# Design review: a minibinder against a BrnT family toxin

The target is a bacterial BrnT family toxin.

Target sequence: MSVVDGFDWDDGNWPKCARHGVTREEIEAALLGEPYVLPDRTGLAGEVRLNAVGRSRDGRHLFIVFTLRQRGGRHLLRPISARYMHAKEIAHYERHQKARRRET

Starting binder sequence: DELEYLLTPQEFVENFAPKSLRQAVAVYDYYDIYLKLVKEGKLSPKEMRKLMGNPKEFRRAIYEVLRANGYPVEEEELQ

All structures and binding outcomes here are computed predictions, and none comes from an experiment.

## 1. Pro9 to Ala and Glu77 to Leu

Here is the call for Pro9 to Ala with Glu77 to Leu: predicted binding is flat. In the binder's first helix, Ala9 only grazes target Val48, as the proline does. Binder position 77 lies in a loop and has no lasting contact with the target as either residue. The starting design remains the current lead.

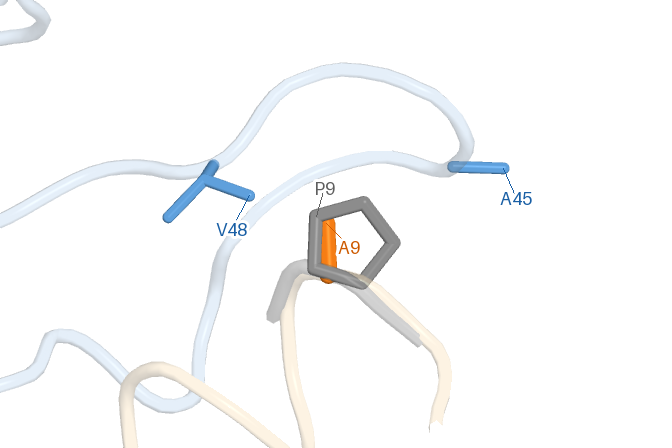
Binder Pro9 to Ala, with the old side chain in gray, the new one in orange, and target Ala45 and Val48 in blue. Throughout, dashed lines are the polar contacts of just the one model drawn; the discussion ignores those that don't recur across predictions.

## 2. Gln10 to Tyr and Val13 to Arg

Binding after Gln10 to Tyr and Val13 to Arg is predicted to be sharply reduced. In the current lead's first helix, Gln10 hydrogen-bonds to the backbone of target Asp40 and Arg49, and Val13 rests against target Val48. The mutant cannot be placed reliably on the target. A bulky ring and a long charged chain may fit poorly here, but their effects cannot be separated. Neither is kept.

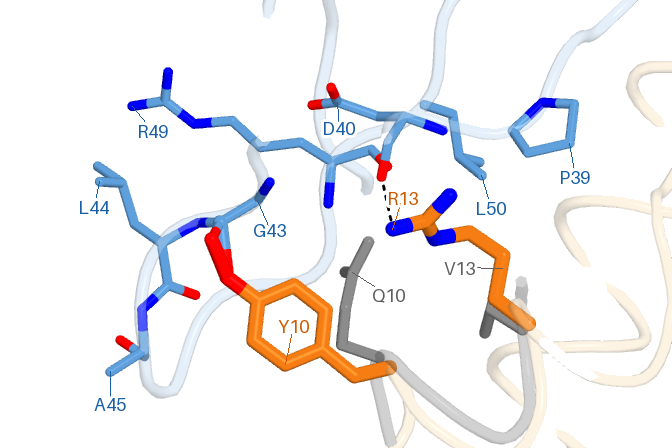
Binder Gln10 to Tyr and Val13 to Arg, with target residues including Pro39, Asp40 and Arg49.

## 3. Ala17 to Met and Tyr28 to Phe

When you put Ala17 to Met and Tyr28 to Phe into the binder, computed affinity holds. Binder loop position 17 only brushes target Pro39, even as methionine. In the binder's second helix, Phe28 keeps the tyrosine's contacts with target Val48 and Leu68 and adds Leu50. This suggests that the ring suits this hydrophobic patch with or without its hydroxyl. The current lead is unchanged.

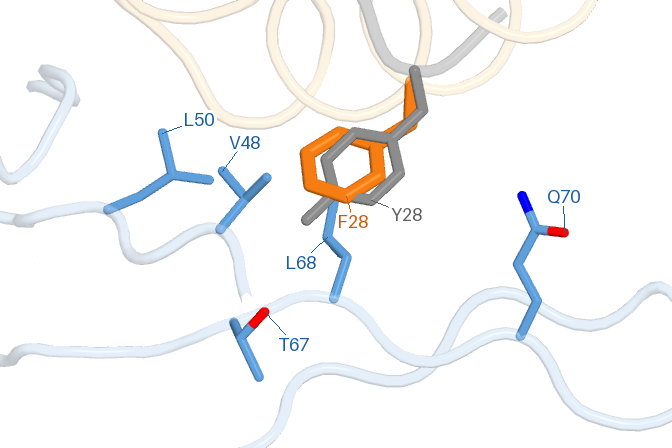
Binder Tyr28 to Phe beside target Val48, Leu50 and Leu68.

## 4. Tyr31 to Phe

The Tyr31 to Phe mutant is predicted to bind more avidly than the current lead. The swap removes a hydroxyl from the binder's second helix, at a position where neither residue steadily touches the target, so the benefit is presumably indirect.

Nearby, binder Tyr28 gains hydrogen bonds to target Thr67 and the Val48 backbone, and binder Asp29 gains one to target Gln70. Binder Gln10 loses its bond to the target's Arg49 backbone. The same Tyr28 bonds appear in mutant 1 without benefit, so they are unlikely to be the whole explanation. This mutant becomes the current lead.

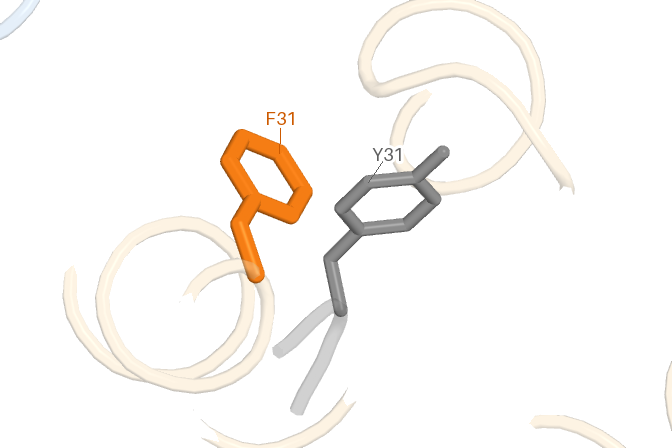
Binder Tyr31 to Phe, with no target residue near enough to draw.

## 5. Pro18 to Trp and Tyr28 to Val

For the mutant with Pro18 to Trp and Tyr28 to Val, modelled affinity declines. In the binder's loop, Trp18 lies against target Leu38, Pro39 and Leu50, which the proline only skims. Binder Val28 still meets target Val48 and Leu68 but cannot make the tyrosine's hydrogen bonds, and binder Leu21 loses target Pro35. Losing the aromatic ring at 28 or the proline's rigidity may outweigh the added contacts. Both swaps are dropped.

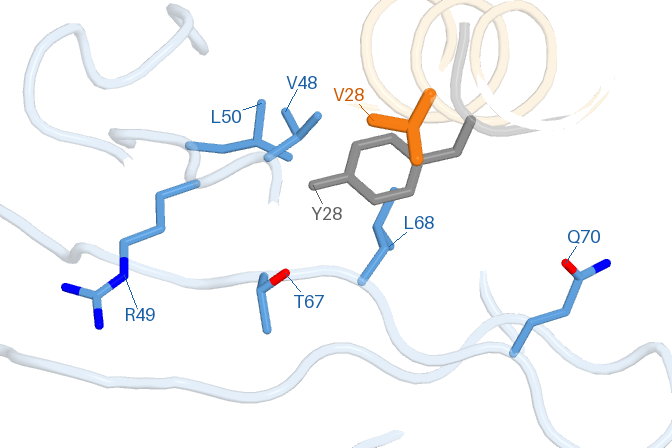
Binder Tyr28 to Val near target Val48, Thr67 and Leu68.

## 6. Tyr28 to Asn and Glu64 to Ala

The call for Tyr28 to Asn with Glu64 to Ala is that predicted binding is down. Binder Asn28 loses target Val48 and Thr67 and scarcely reaches Leu68. Position 64, in the binder's fourth helix, has no stable target contact before or after, which makes the short, polar asparagine the likelier cause. The current lead stands.

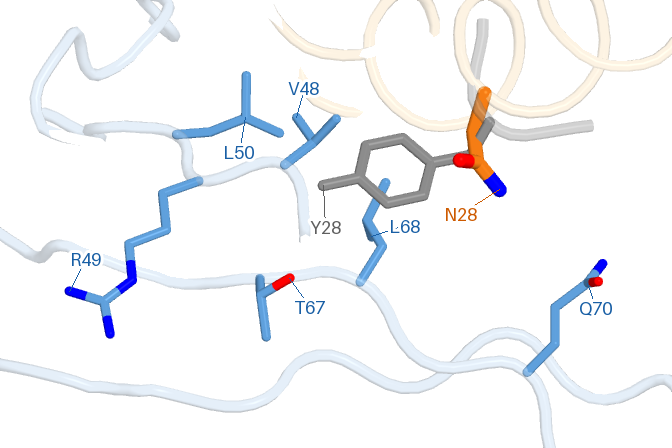
Binder Tyr28 to Asn, shown with target Val48, Thr67 and Leu68.

## 7. Pro9 to Ala

Binding after Pro9 to Ala alone is predicted to be about unchanged. Both small side chains make only glancing contact with target Val48. Binder Tyr28 loses its hydrogen bond to target Thr67 at no evident cost, another hint that its hydroxyl matters little. The swap is not carried forward.

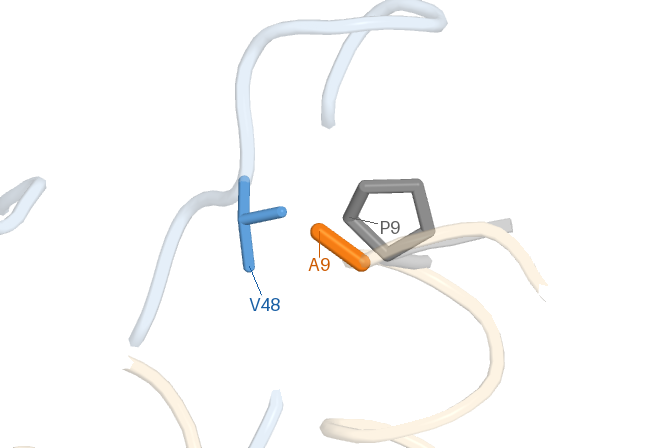
Binder Pro9 to Ala next to target Val48.

## 8. Tyr28 to Asn

When Tyr28 to Asn goes into the binder by itself, predicted affinity falls. The tyrosine's hydrogen bonds and its packing against target Val48 disappear, leaving a faint touch on Leu68. Binder Val25 also loses target Val3 and Leu68, so the ring may help seat the surrounding helix. This swap is enough to account for the decline in mutant 6, and the current lead keeps its tyrosine.

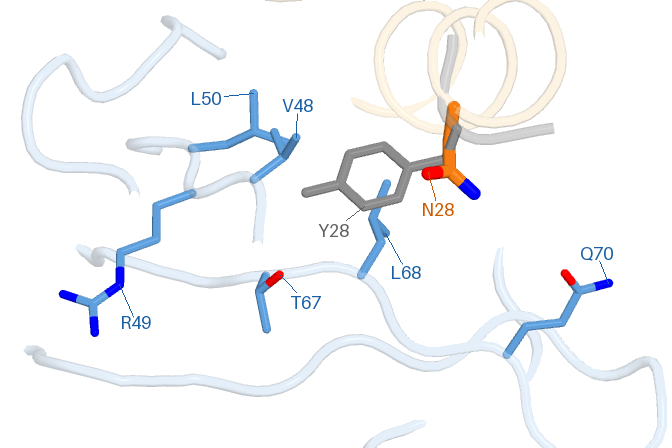
Binder Tyr28 to Asn among target Val48, Leu50, Thr67 and Leu68.

## 9. Gln10 to His and Asp29 to Leu

The mutant with Gln10 to His and Asp29 to Leu is expected to bind far less avidly than the current lead. Binder position 10 trades contact with target Val48 for Arg41. In the binder's second helix, Asp29 hydrogen-bonds to target Gln70 and His75, whereas leucine stays against His75 with no side-chain oxygen to accept a bond. Binder Leu21 also loses target Val37. The missing polar bonds are a plausible cause, though either swap could be responsible. Neither is kept.

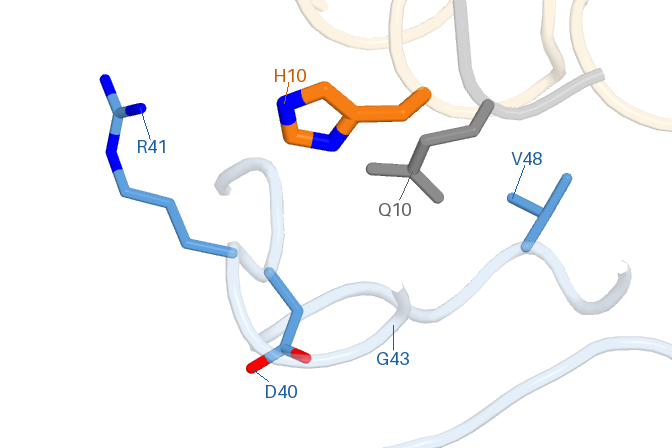
Binder Gln10 to His with target Asp40, Arg41, Gly43 and Val48.

## 10. Pro18 to Ile and Tyr28 to Trp

For the mutant with Pro18 to Ile and Tyr28 to Trp, computed affinity declines. Binder Ile18 settles against target Val37. Binder Trp28 spans target Val48, Leu68 and Gln70 but lacks the tyrosine's hydrogen bonds. The larger ring may fit less well, or the loop may need its proline, which mutant 5 also removes. The current lead stays as it is.

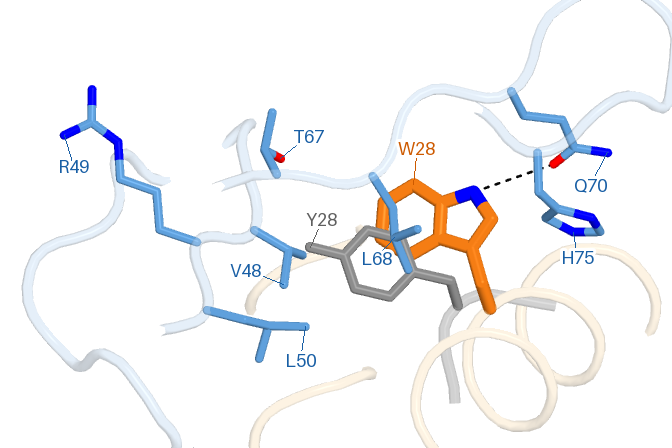
Binder Tyr28 to Trp beside target Val48, Leu68, Gln70 and His75.

## 11. Pro9 to Leu and Ser20 to Thr

Here is the call for Pro9 to Leu with Ser20 to Thr: predicted binding is up by a wide margin. Binder Leu9 makes real contact with target Val48, which proline and alanine only graze. In the binder's loop, Thr20 adds a methyl group but touches target Pro35 and Val37 only lightly, as serine does.

A longer hydrophobic side chain covering target Val48 is the more visible explanation, but neither swap is tested alone. The gain comes even though binder Tyr28 loses its hydrogen bonds to target Val48 and Thr67. This mutant becomes the current lead, carrying Leu9, Thr20 and Phe31.

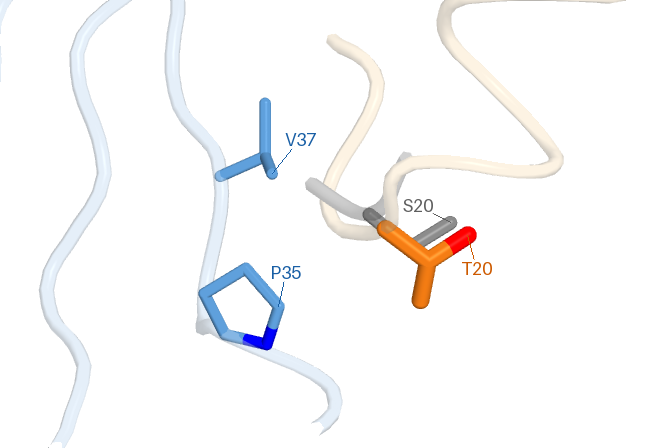
Binder Ser20 to Thr near target Pro35 and Val37.

## 12. Asp32 to Asn and Glu64 to Ala

Modelled binding after Asp32 to Asn and Glu64 to Ala is greatly reduced. In the binder's second helix, position 32 gives up a marginal contact with target Gln70, while position 64 still has no steady partner. Binder Asp29 loses its hydrogen bond to target Gln70, and binder Val13 and Val25 lose target Pro39 and Val3, respectively. Both swaps remove a negative charge, which may matter, but their own contacts do not explain so large a drop. Both are discarded.

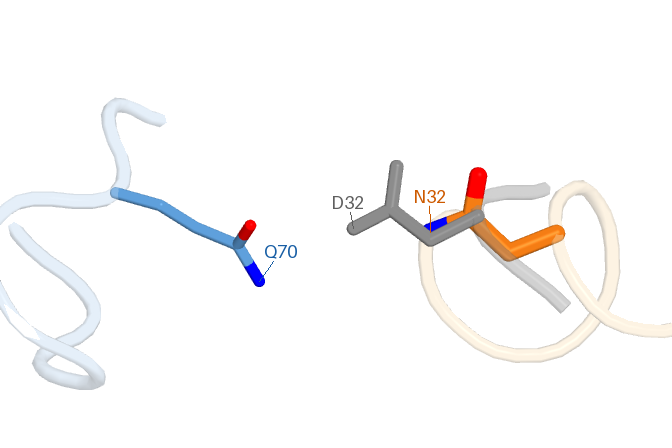
Binder Asp32 to Asn with target Gln70.

## 13. Tyr28 to Asn

When you put Tyr28 to Asn into the current lead, expected affinity falls steeply. Binder Tyr28 now lies against target Leu68 and Gln70, and asparagine reaches only Leu68. Binder Gln10 also parts from target Val48. Because the tyrosine has no hydrogen bond to the target in this design, the loss points to the ring's broad packing surface. The swap is rejected.

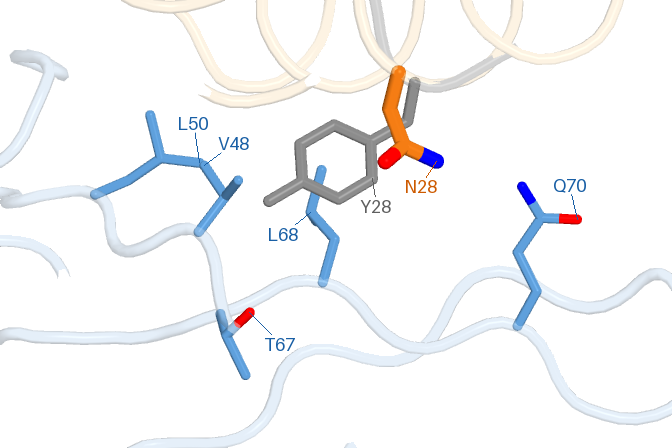
Binder Tyr28 to Asn near target Val48, Leu68 and Gln70.

## 14. Leu9 to Ala and Tyr28 to Asn

The mutant with Leu9 to Ala and Tyr28 to Asn is predicted to bind less avidly than the current lead. Binder Ala9 hardly reaches target Val48, and Asn28 again loses target Gln70. The decline is milder than with Tyr28 to Asn alone, so the effects do not simply add. New contacts from binder Gln10 to target Gly43 and from binder Leu21 to target Val4 may partly compensate. Neither swap is retained.

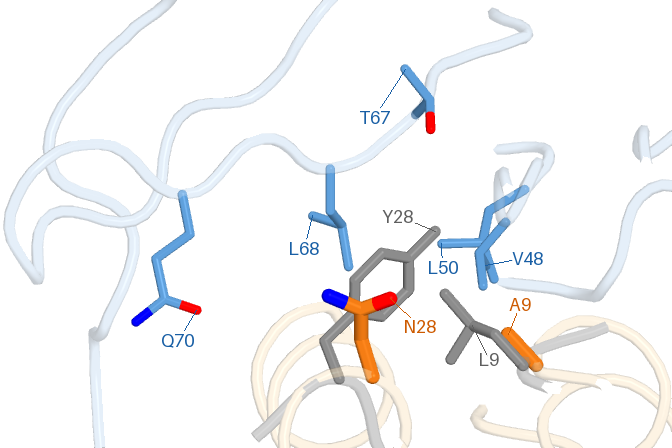
Binder Leu9 to Ala and Tyr28 to Asn, with target Val48, Leu68 and Gln70.

## 15. Leu9 to Ala and Met48 to Ile

For the mutant with Leu9 to Ala and Met48 to Ile, predicted affinity declines sharply. Shortening binder Leu9 leaves only slight contact with target Val48, and binder Gln10 loses that residue too. The binder's own position 48, in its third helix, has no persistent target contact in either form. The result fits a role for Leu9, although a branched isoleucine could also disturb the binder's fold. The current lead stands.

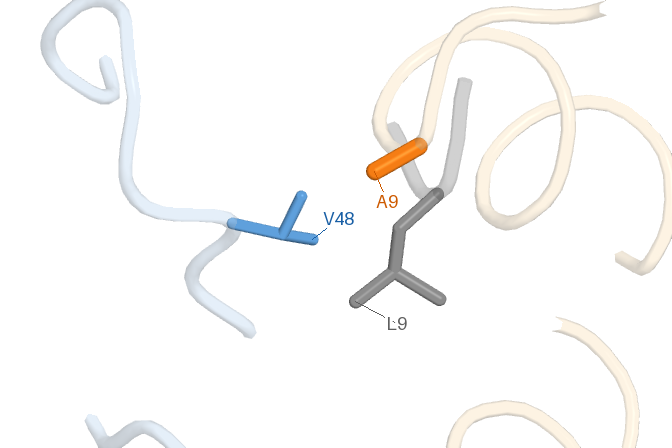
Binder Leu9 to Ala beside target Val48.

## 16. Tyr28 to Asn and Met48 to Ile

The call for Tyr28 to Asn with Met48 to Ile is that computed binding is far down. Binder Asn28 keeps target Leu68 but loses Gln70, and binder Ile48 does not engage the target. Tyr28 to Asn alone already causes a large drop, so this mutant says little about the isoleucine. Both swaps are dropped.

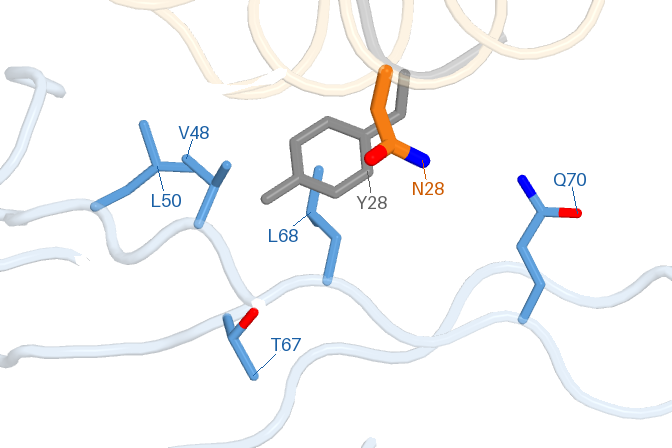
Binder Tyr28 to Asn, drawn with target Thr67, Leu68 and Gln70.

## 17. Tyr28 to Leu

Binding after Tyr28 to Leu is predicted to be much reduced. Like asparagine, binder Leu28 contacts target Leu68 but not Gln70. Binder Asp29 loses its bond to target Gln70, and binder Gln10 and Val13 lose target Val48 and Pro39, respectively. Hydrophobicity alone seems insufficient here, and the reach and flat face of a ring probably matter. The current lead keeps Tyr28.

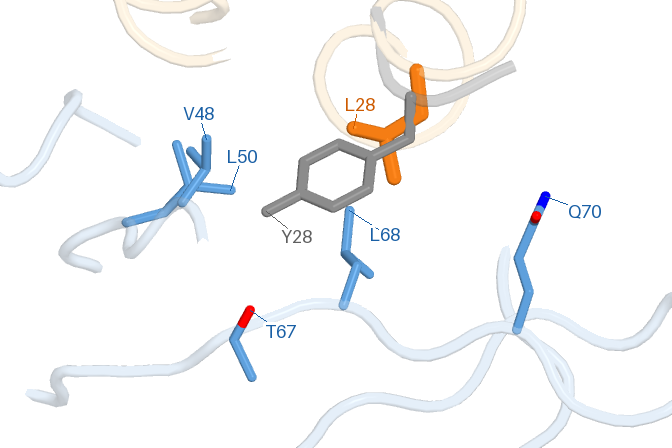
Binder Tyr28 to Leu among target Val48, Leu50, Leu68 and Gln70.

## 18. Gln10 to Leu and Leu78 to Phe

When Gln10 to Leu and Leu78 to Phe go into the binder, modelled affinity falls a long way. In the current lead, Gln10 sits against target Val48, while binder loop residue Leu78 has no regular target contact. The mutant's position on the target is too uncertain to read new contacts from. Losing the polar glutamine is the likelier cause, given its place at the interface, but that remains an inference. Neither swap is kept.

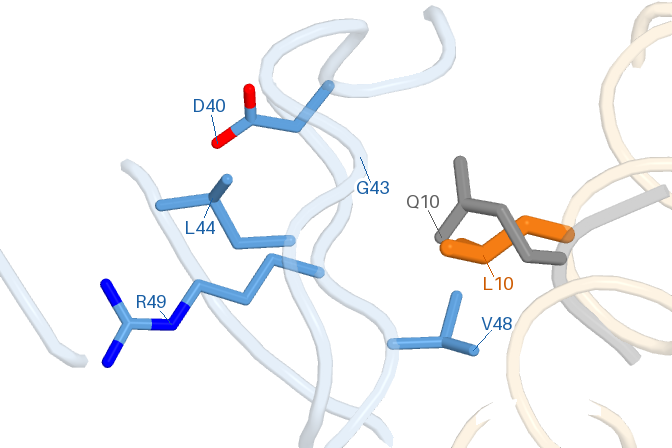
Binder Gln10 to Leu, laid onto the current lead's pose, with target Asp40, Val48 and Arg49.

## The final design and what the target wants

The best design overall is mutant 11, which differs from the start by Pro9 to Leu, Ser20 to Thr and Tyr31 to Phe. It is predicted to bind far better than the starting design, and its interface is modelled with confidence.

Final binder sequence: DELEYLLTLQEFVENFAPKTLRQAVAVYDYFDIYLKLVKEGKLSPKEMRKLMGNPKEFRRAIYEVLRANGYPVEEEELQ

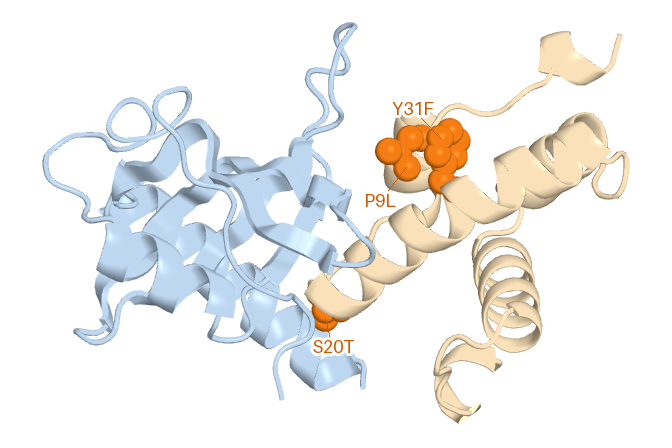
The whole final complex, with the target in pale blue, the binder in pale orange and the side chains that differ from the start as orange spheres.

The predictions favor a binder that covers the hydrophobic residues of the target's strands. From the binder's first helix, Leu9, Gln10 and Val13 gather around target Val48, and Val13 also reaches target Pro39. Binder Lys19 lies against target Tyr36 and makes a backbone-to-backbone hydrogen bond with Val37. In the binder's second helix, Leu21 meets target Pro35, Val37, Phe66 and Leu77; Arg22 meets target Val3; and Val25 meets target Val3, Leu68 and His75. Binder positions 19, 21, 22 and 25 are never swapped, so the case for keeping them rests on contacts alone.

The clearest predicted preference is for a six-membered aromatic ring at binder position 28, against target Leu68 and Gln70. Phenylalanine appears tolerated in the starting design, while asparagine and leucine are disfavored on their own. Valine and tryptophan lose ground too, though only tested alongside swaps of binder Pro18. The predictions also favor Phe31 in the binder, apparently indirectly, and Leu9 together with Thr20.

With less certainty, because the evidence comes from paired swaps, they favor keeping the binder's polar Gln10 and Asp32, its rigid Pro18, and Asp29 as a hydrogen-bond partner for target Gln70 and His75. Every mutant that replaces binder Gln10, Asp29 or Asp32 is predicted to bind far more weakly, so avoid changing them without testing each singly.